Designing a nanobody against a DUF1508 protein

The target is a DUF1508 domain-containing protein from Bacteroidota.

Target sequence: MGKFVITKRVNDEYQFNLKAGNGEIILTSQGYKSKSGCTNGISSVRVNSQIDSQFERKIAVNNSYYFLLKAGNGEPIGKSQMYSTKQSMEKGIDSVKENAPNAETIDETI

Starting nanobody, numbered sequentially along the chain: EVQLLESGGGLVQPGGSLRLSCAASGFIIVNYAMSWVRQAPGKGPEWVSGIEFFDGKTYYADSVKGRFTISRDNSKNTLYLQMNSLRAEDTAVYYCAKHRRGGRKGDFDYRGQGTLVTVSS

Computed backbone of the complex, before any changes:
């Protein structure tokens, strides 16, 4: 249903995006210097997305809402888009929880 | 509807400085990677600088590295390009460009009308 999609950034770092079943990007990763780092990041998202306390809910200075997903060591491993309401942000969190555990990985760098 | 409105261009002497602004509407600027692209008369577009979505990392073409600084202001939904130590070869129309989310390098889906920078003695 959902997919993790690996692409390359301008600086040749690897990045993944988690897409929901409707193709919407619901979580975007940091850049990774190696593909193995990127795939480890995907594994981390699968595990940590199932722990509600690993989602950090934030309000930006323009009163938009967004969240970070963190690994056990506190490092942010994914960032959401900005949402206009708290309710839509919470739906975004639910979407990550639903899609991340079993999403297939599509490597668009090869 | 997406709009990008560049401003701050003008005539400046070599060695001078300008600050370009790009006011964005119809989308939240920090949700996307953003770039500045320039086009000199009779030439194709040249990517100048970019800023990433996730961590706000900044990137520069070799020709401008150390002289130009890209930044953004979330509260004003605005992208900036500070241009110092300007040279004649910096003369161009400057465009701000929105990257498609999840897209590859150079995957712009919108750009503005541009603002002209002329560097001349």
């Amino acid at each position: 249903m959902g997919k993790f999609v690996i692409t390359k950034r301008v600086n040749d770092e690897y990045q993944f995006n988690l897409k929901a079943g409707n193709g919407e990007i619901i979580l975007t990763s940091q850049g990774y210097k190696s593909k193995s780092g990127c795939t480890n990041g995907i594994s981390s998202v699968r595990v940590n997305s199932q722990i509600d306390s690993q989602f950090e809910r934030k309000i930006a200075v323009n009163n938009s809402y967004y969240f970070l997903l963190k690994a056990g060591n506190g490092e942010p491993i994914g960032k959401s888009q900005m949402y206009s309401t708290k309710q839509s942000m919470e739906k975004g969190i639910d979407s990550v929880k639903e899609n991340a555990p079993n999403a297939e990985t599509i490597d668009e760098t090869i | 509807e997406v709009q990008l409105l560049e401003s701050g261009g003008g005539l400046v002497q070599p060695g001078g400085s300008l600050r370009l602004s790009c006011a964005a509407s119809g989308f939240i600027i920090v949700n996307y990677a953003m770039s500045w692209v320039r086009q000199a008369p009779g030439k194709g577009p040249e990517w100048v600088s970019g800023i990433e979505f996730f961590d706000g990392k900044t990137y520069y073409a070799d020709s401008v590295k150390g002289r130009f600084t890209i930044s953004r202001d979330n509260s004003k939904n605005t992208l900036y390009l500070q241009m110092n130590s300007l040279r004649a070869e910096d003369t161009a129309v400057y465009y701000c460009a929105k990257h498609r989310r999840g897209g590859r390098k150079g995957d712009f889906d919108y750009r503005g009308q541009g603002t002209l920078v002329t560097v001349s003695s």

All structures here are models, and every effect on binding is an estimate that no experiment has tested.

Problem 1. Explain what V30->I does to the nanobody's binding.

Solution. It leaves predicted binding about the same. In CDR1, valine and the slightly larger isoleucine both rest against target M82. Binder K105 gains a backbone hydrogen bond with target K8, to no clear benefit. The starting nanobody remains the parent sequence, the one on which the next swap is made.

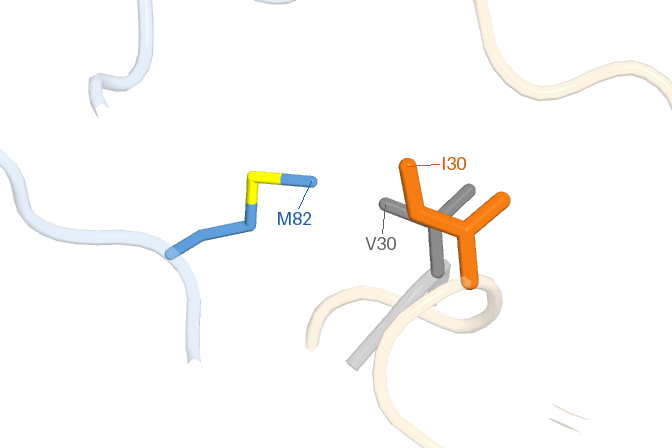
V30->I beside target M82, with the old side chain in gray, the new one in orange and the target in blue. Only one of the repeated predictions is pictured each time, with dashes for its possible hydrogen bonds; the discussion ignores those that don't recur across predictions.

Problem 2. Would F53->Y make the nanobody bind any differently from the parent sequence?

Solution. Yes, more weakly, the prediction says. F53 in CDR2 lies against target T28 and K79, whereas the tyrosine variant cannot be placed reliably. The added hydroxyl may be hard to accommodate there.

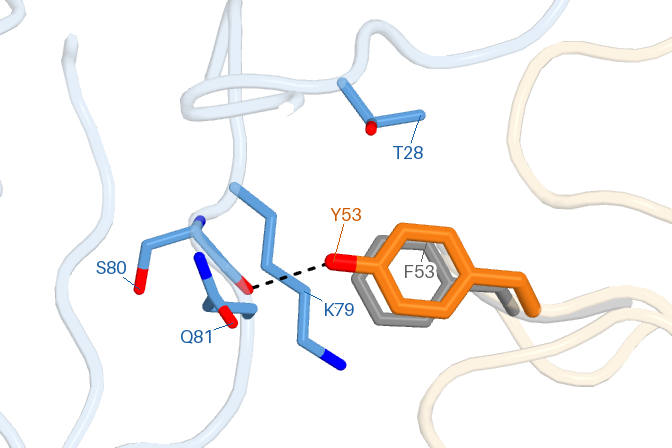
F53->Y with target T28, K79, S80 and Q81.

Problem 3. Would you keep the D55->S variant or drop it?

Solution. Drop it; predicted binding suffers. D55 in CDR2 forms a salt bridge with target R9, which neutral serine cannot do. The variant's pose is uncertain, but losing negative charge beside that arginine is a plausible cause.

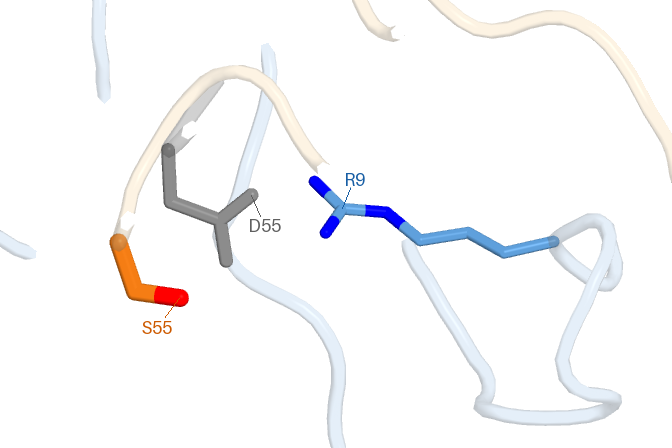
D55->S beside target R9.

Problem 4. Would R101->L help or hurt the interaction with the target?

Solution. It is predicted to hurt. R101 in CDR3 leans on target I25 and Q81 and hydrogen bonds to T28. With leucine, no dependable binding arrangement emerges. This partly polar patch may prefer a long, charged side chain to a shorter hydrophobic one.

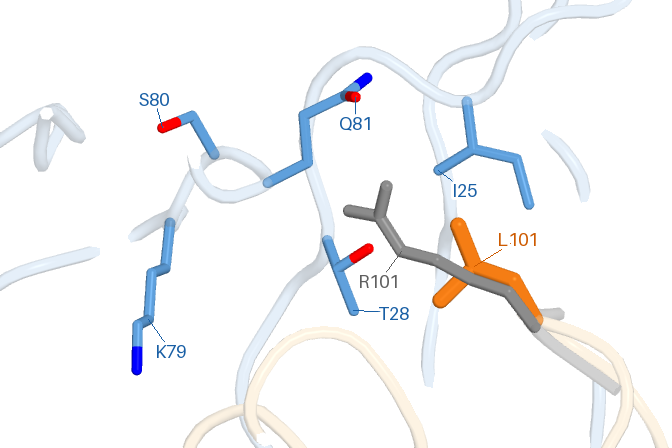
R101->L among target I25, T28 and Q81.

Problem 5. Suppose E52->D were introduced. What would happen to binding?

Solution. It would likely improve greatly, and this variant becomes the parent sequence. In CDR2, E52 both presses against target R9 and forms a salt bridge with it; aspartate, one carbon shorter, keeps only the bridge.

Elsewhere, the backbones of binder F53 and G102 gain hydrogen bonds to target K79 and Q15, respectively, and binder F54 reaches target I77. Binder N31 loses contact with target Q81, D55 its bridge to target R9, and Y59 its hydrogen bond to target N11. The shorter acid may let the surrounding loops seat better.

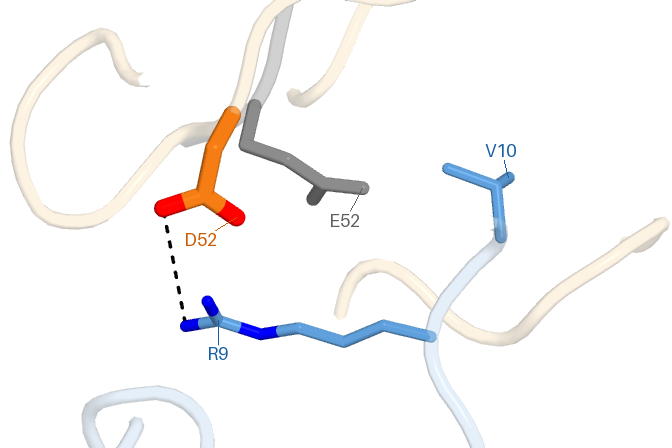
E52->D beside target R9 and V10.

Problem 6. Give a verdict on R104->P: tighter, looser, or the same binding?

Solution. Much looser, as modeled. R104 in CDR3 lies along target T7 and forms a salt bridge with E108. The proline variant has no trustworthy pose. Proline removes the charge and restricts the backbone, and either could be responsible.

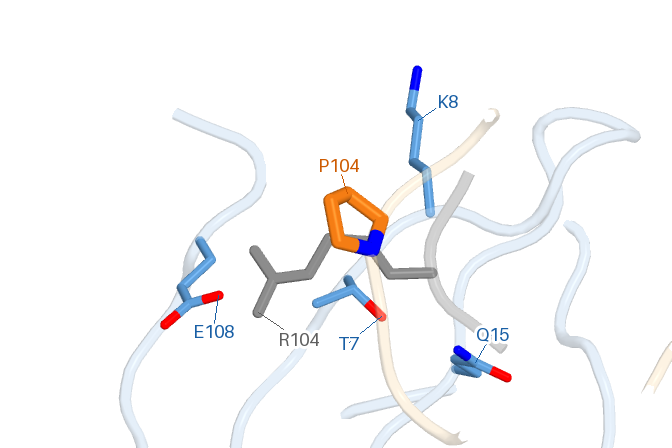
R104->P with target T7, K8, Q15 and E108.

Problem 7. Explain what F53->L and R104->S together do to binding.

Solution. They severely impair predicted binding. Binder F53 contacts target T28 and K79, and binder R104 contacts target T7 and E108, but the variant cannot be positioned with confidence. An aromatic ring and a positive charge disappear together, so their costs cannot be separated.

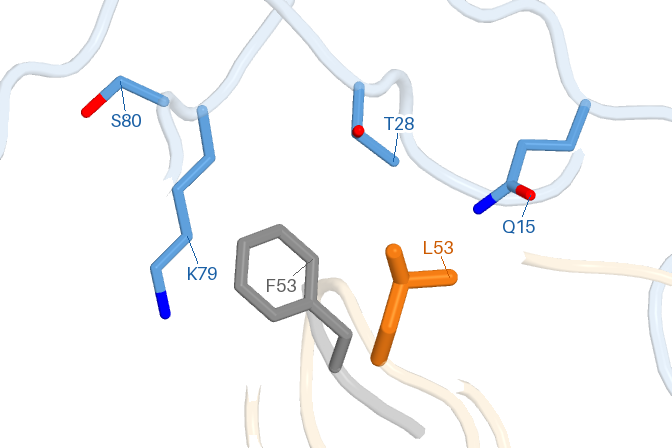
F53->L with target Q15, T28, K79 and S80.

Problem 8. Would N31->S with G106->Y change binding relative to the parent sequence?

Solution. Yes, it is predicted to be stronger, and both swaps carry forward. In CDR1, N31 touches target M82 and hydrogen bonds to its backbone, while serine only grazes it. In CDR3, G106 has no lasting target contact, while tyrosine settles against target V10. The new hydrophobic contact may outweigh the loss, though this trial isolates neither swap.

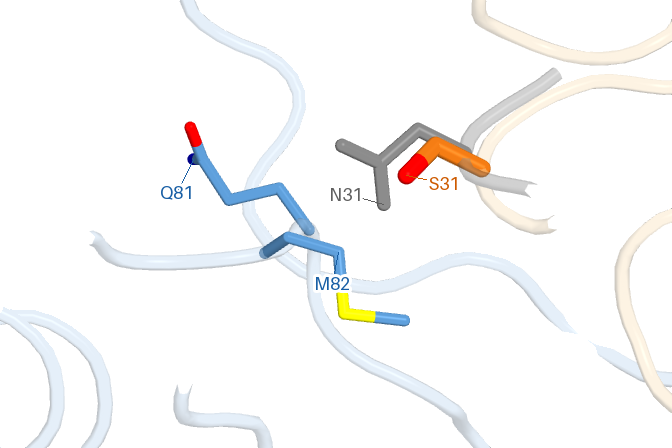
N31->S beside target Q81 and M82.

Problem 9. Would you keep or drop a variant with R101->D and Y106->H?

Solution. Drop it; predicted binding suffers badly. Binder R101 touches target I25 and Q81 and now hydrogen bonds to the I25 backbone, while binder Y106 covers target V10. The variant's placement is unresolved. The shortened, oppositely charged residue at 101, the smaller ring at 106, or both could be to blame.

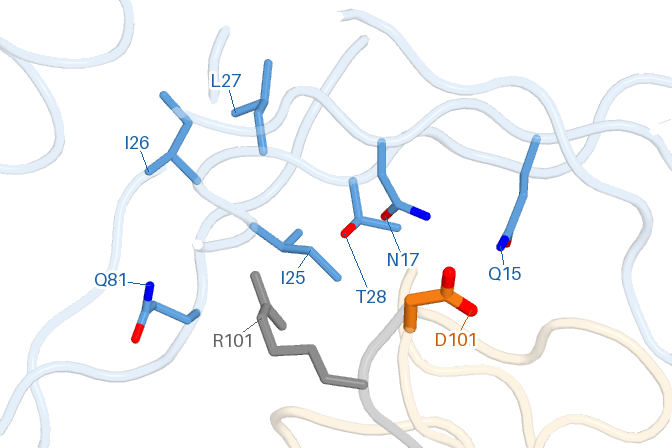
R101->D among target N17, I25, T28 and Q81.

Problem 10. Would G102->N with K105->D help or hurt the interaction?

Solution. The pair is expected to hurt a great deal. In CDR3, the G102 backbone hydrogen bonds to target Q15 and N17. Binder K105 pairs backbone to backbone with target K8, lies across R9 and V10, and forms a salt bridge with D12. The variant yields no reliable pose. Aspartate could repel target D12, and asparagine could crowd the loop.

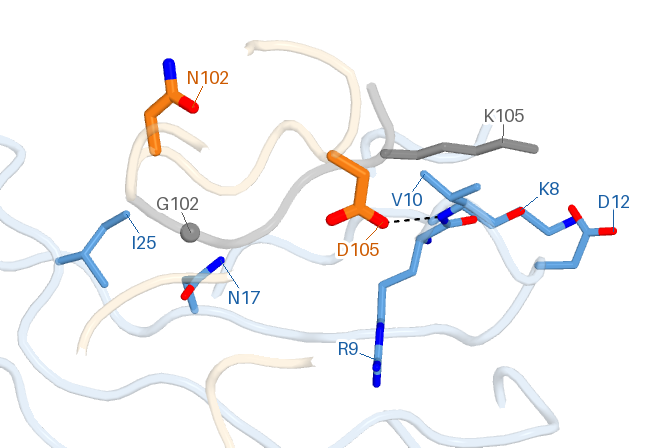
K105->D and G102->N with target K8, R9, V10, D12, N17 and I25.

Problem 11. Suppose F53->Q and G103->S were introduced. What would happen to binding?

Solution. It would probably weaken. Glutamine at 53 keeps the backbone hydrogen bond to target K79 but loses the ring's packing against T28 and K79. In CDR3, G103 only brushes target K8, R9 and Q15, whereas serine bonds to Q15 through its backbone. Binder G102 loses its own bond to target Q15, and binder F54 its bond to target K79. New packing by binder D52 and R104 apparently does not compensate, and neither swap can be singled out.

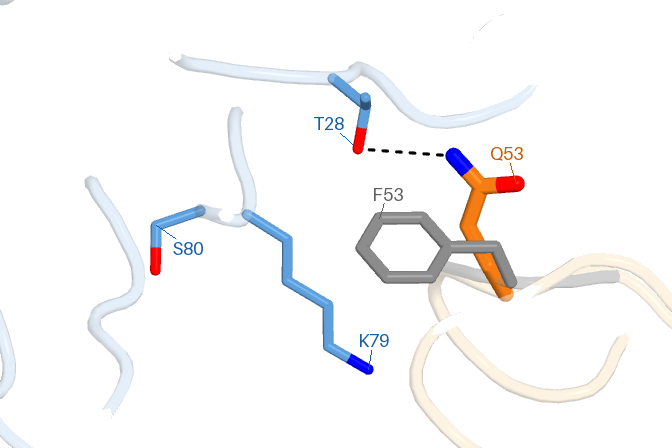
F53->Q beside target T28, K79 and S80.

Problem 12. Give a verdict on G103->A: tighter, looser, or the same?

Solution. Far looser, by prediction. Like serine, alanine replaces glycine's glancing contacts with a backbone hydrogen bond to target Q15, while binder G102 loses that partner. Binder F54 also loses its bond to target K79, and binder Y59 its contact with target V10. The loop may need glycine's small size or backbone freedom here.

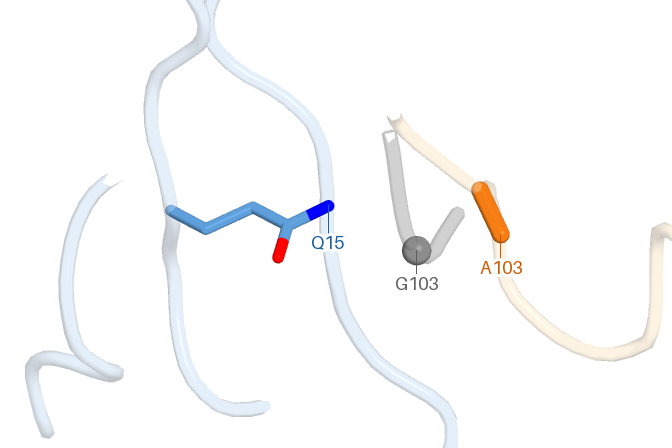
G103->A beside target Q15.

Problem 13. Explain what K105->R does to binding.

Solution. It sharply impairs computed binding. Arginine preserves the contacts with target R9 and V10 and the salt bridge with D12, but not the backbone pairing with K8. Binder F54 and R101 lose hydrogen bonds to target K79 and I25, respectively, and binder Y59 leaves target V10. Charge alone seems insufficient, perhaps because the bulkier tip shifts the loop.

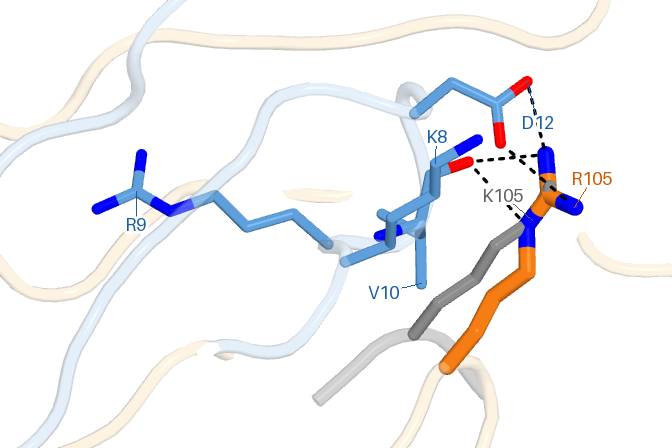
K105->R with target K8, R9, V10 and D12.

Problem 14. Would R104->W make the nanobody bind differently from the parent sequence?

Solution. Yes, far more weakly in the model. Tryptophan trades arginine's contacts with target T7 and E108 for packing against R9 and V10 and a backbone hydrogen bond with V10. Binder K57 loses its salt bridge to target E13, Y59 its contact with target V10, and K105 its pairing with target K8. The large ring appears to find a new site at the expense of the existing arrangement.

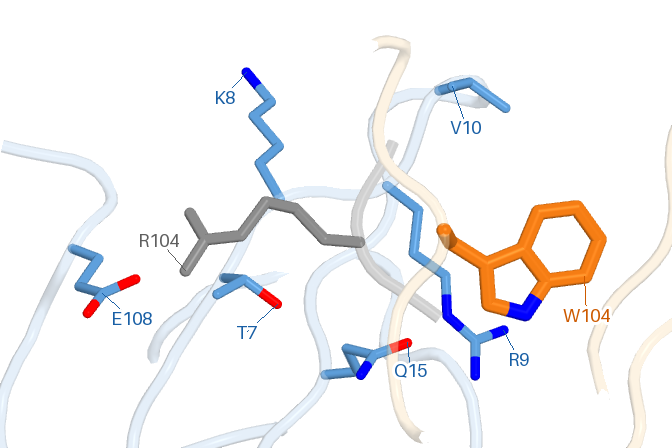
R104->W with target T7, R9, V10 and E108.

Problem 15. Would you keep or drop a variant with F53->L and F54->S?

Solution. Drop it; expected binding falls steeply. Binder F53 covers target T28 and K79, while binder F54 spreads over target S29, Q30 and P76 through K79. Without the two rings, the model finds no convincing fit. Smaller side chains probably cannot cover this broad surface, though each swap's share is unknown.

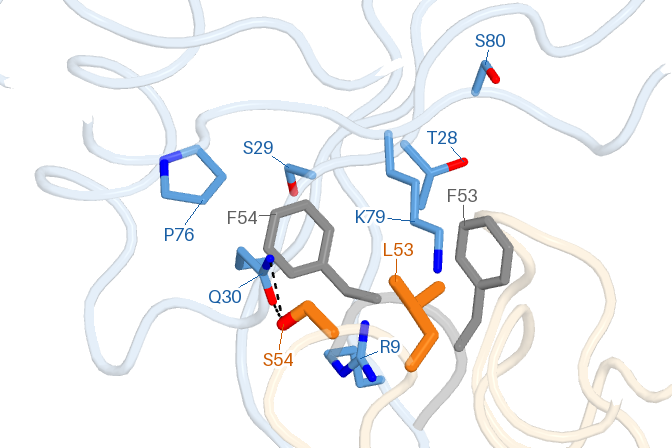
F54->S and F53->L with target T28, S29, Q30, P76 and K79.

Problem 16. Would V30->I with S31->N help or hurt the interaction?

Solution. Neither, really, according to the prediction, so the parent sequence stays. Both CDR1 positions go from skimming target M82 to resting against it, and asparagine restores the hydrogen bond to its backbone. Closer contact here seems to add little, which hints that G106->Y mattered more than N31->S in trial 8.

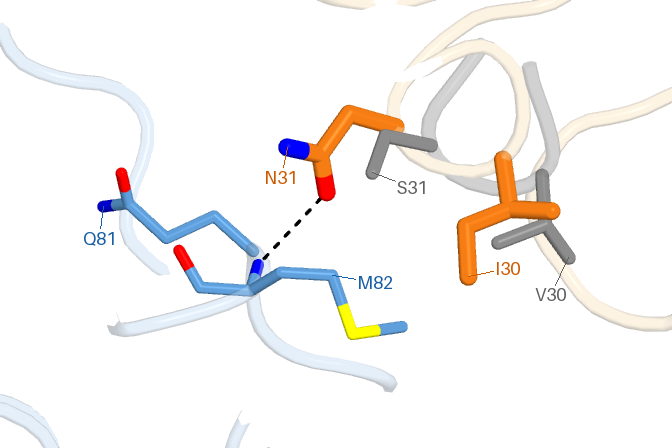
S31->N and V30->I beside target Q81 and M82.

Problem 17. Suppose Y59->S were introduced. What would happen to binding?

Solution. It would likely improve, and the swap joins the parent sequence. In CDR2, Y59 hydrogen bonds to target R9 and touches V10 and N11. Serine stays against target N11 and bonds to the V10 backbone. Binder D52 now presses on target R9, and binder D55 regains its salt bridge there, so the smaller residue may give both acids better access.

There are apparent costs: binder K57 approaches the like-charged target R9, binder W47 leaves target V10, and binder F54 and G102 lose backbone bonds to target K79 and Q15.

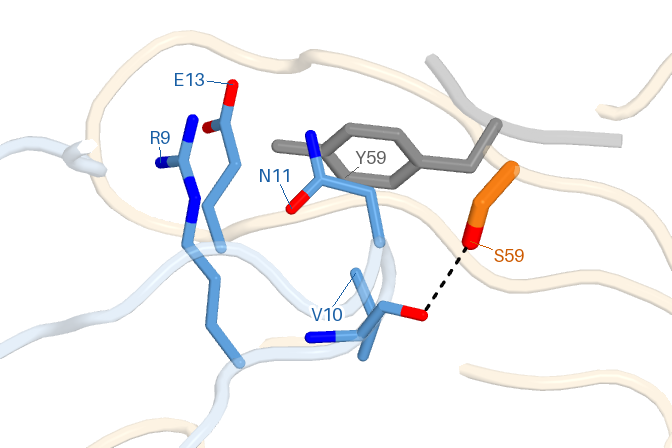
Y59->S with target R9, V10, N11 and E13.

Problem 18. Give a verdict on S59->Y with R101->Q: tighter, looser, or the same?

Solution. Much looser, the prediction says. Tyrosine hydrogen bonds to target N11 instead of the V10 backbone, and target R9 loses its packing with binder D52 and its bridge to binder D55. Glutamine at 101 keeps contact with target Q81 and bonds to T28, but gives up I25. Undoing the previous trial probably explains part of the drop, and losing arginine may add to it.

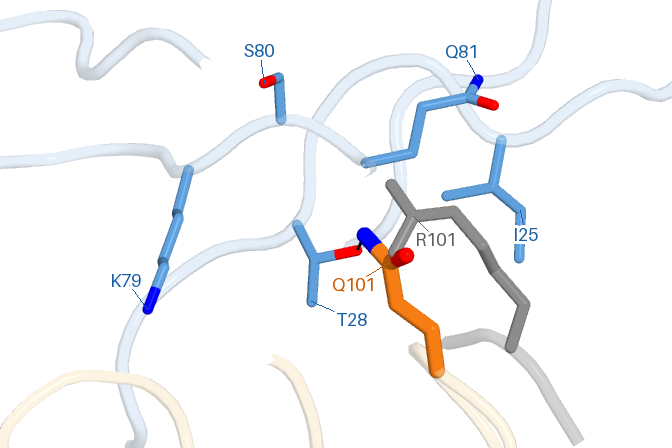
R101->Q among target I25, T28 and Q81.

The best design overall comes from trial 17 and carries N31->S, E52->D, Y59->S and G106->Y. Its interface is modeled with confidence, and its predicted binding is far better than that of the starting nanobody.

Final sequence: EVQLLESGGGLVQPGGSLRLSCAASGFIIVSYAMSWVRQAPGKGPEWVSGIDFFDGKTSYADSVKGRFTISRDNSKNTLYLQMNSLRAEDTAVYYCAKHRRGGRKYDFDYRGQGTLVTVSS

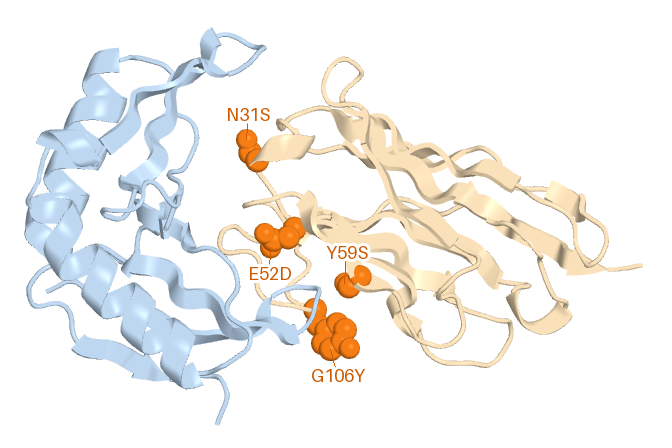
The whole final complex, with the target in pale blue, the binder in pale orange and side chains that differ from the start as orange spheres.

The predictions favor an interface carried by CDR2 and CDR3. In CDR2, they favor aspartates at 52 and 55 to meet target R9, a small serine at 59 beside target V10 and N11, and phenylalanines at 53 and 54 over target T28 through Q30 and P76 through K79. Binder K57 adds a salt bridge to target E13.

In CDR3, they favor arginine at 101 against target I25 and Q81, arginine at 104 facing target E108, and lysine at 105 beside target K8 and D12, with glycines at 102 and 103. Tyrosine at 106 may help, although it is not among the final model's contacts. Binder positions 54, 102 and 106 change only in paired swaps, so their lessons are less certain, while 30 and 31 tolerate the modest changes tried.

The predictions argue against replacing the CDR2 phenylalanines, removing CDR3's positive charges or enlarging its glycines at 102 and 103. Even swaps that conserve charge need care, since side-chain length and shape appear to matter greatly at binder positions 52 and 105.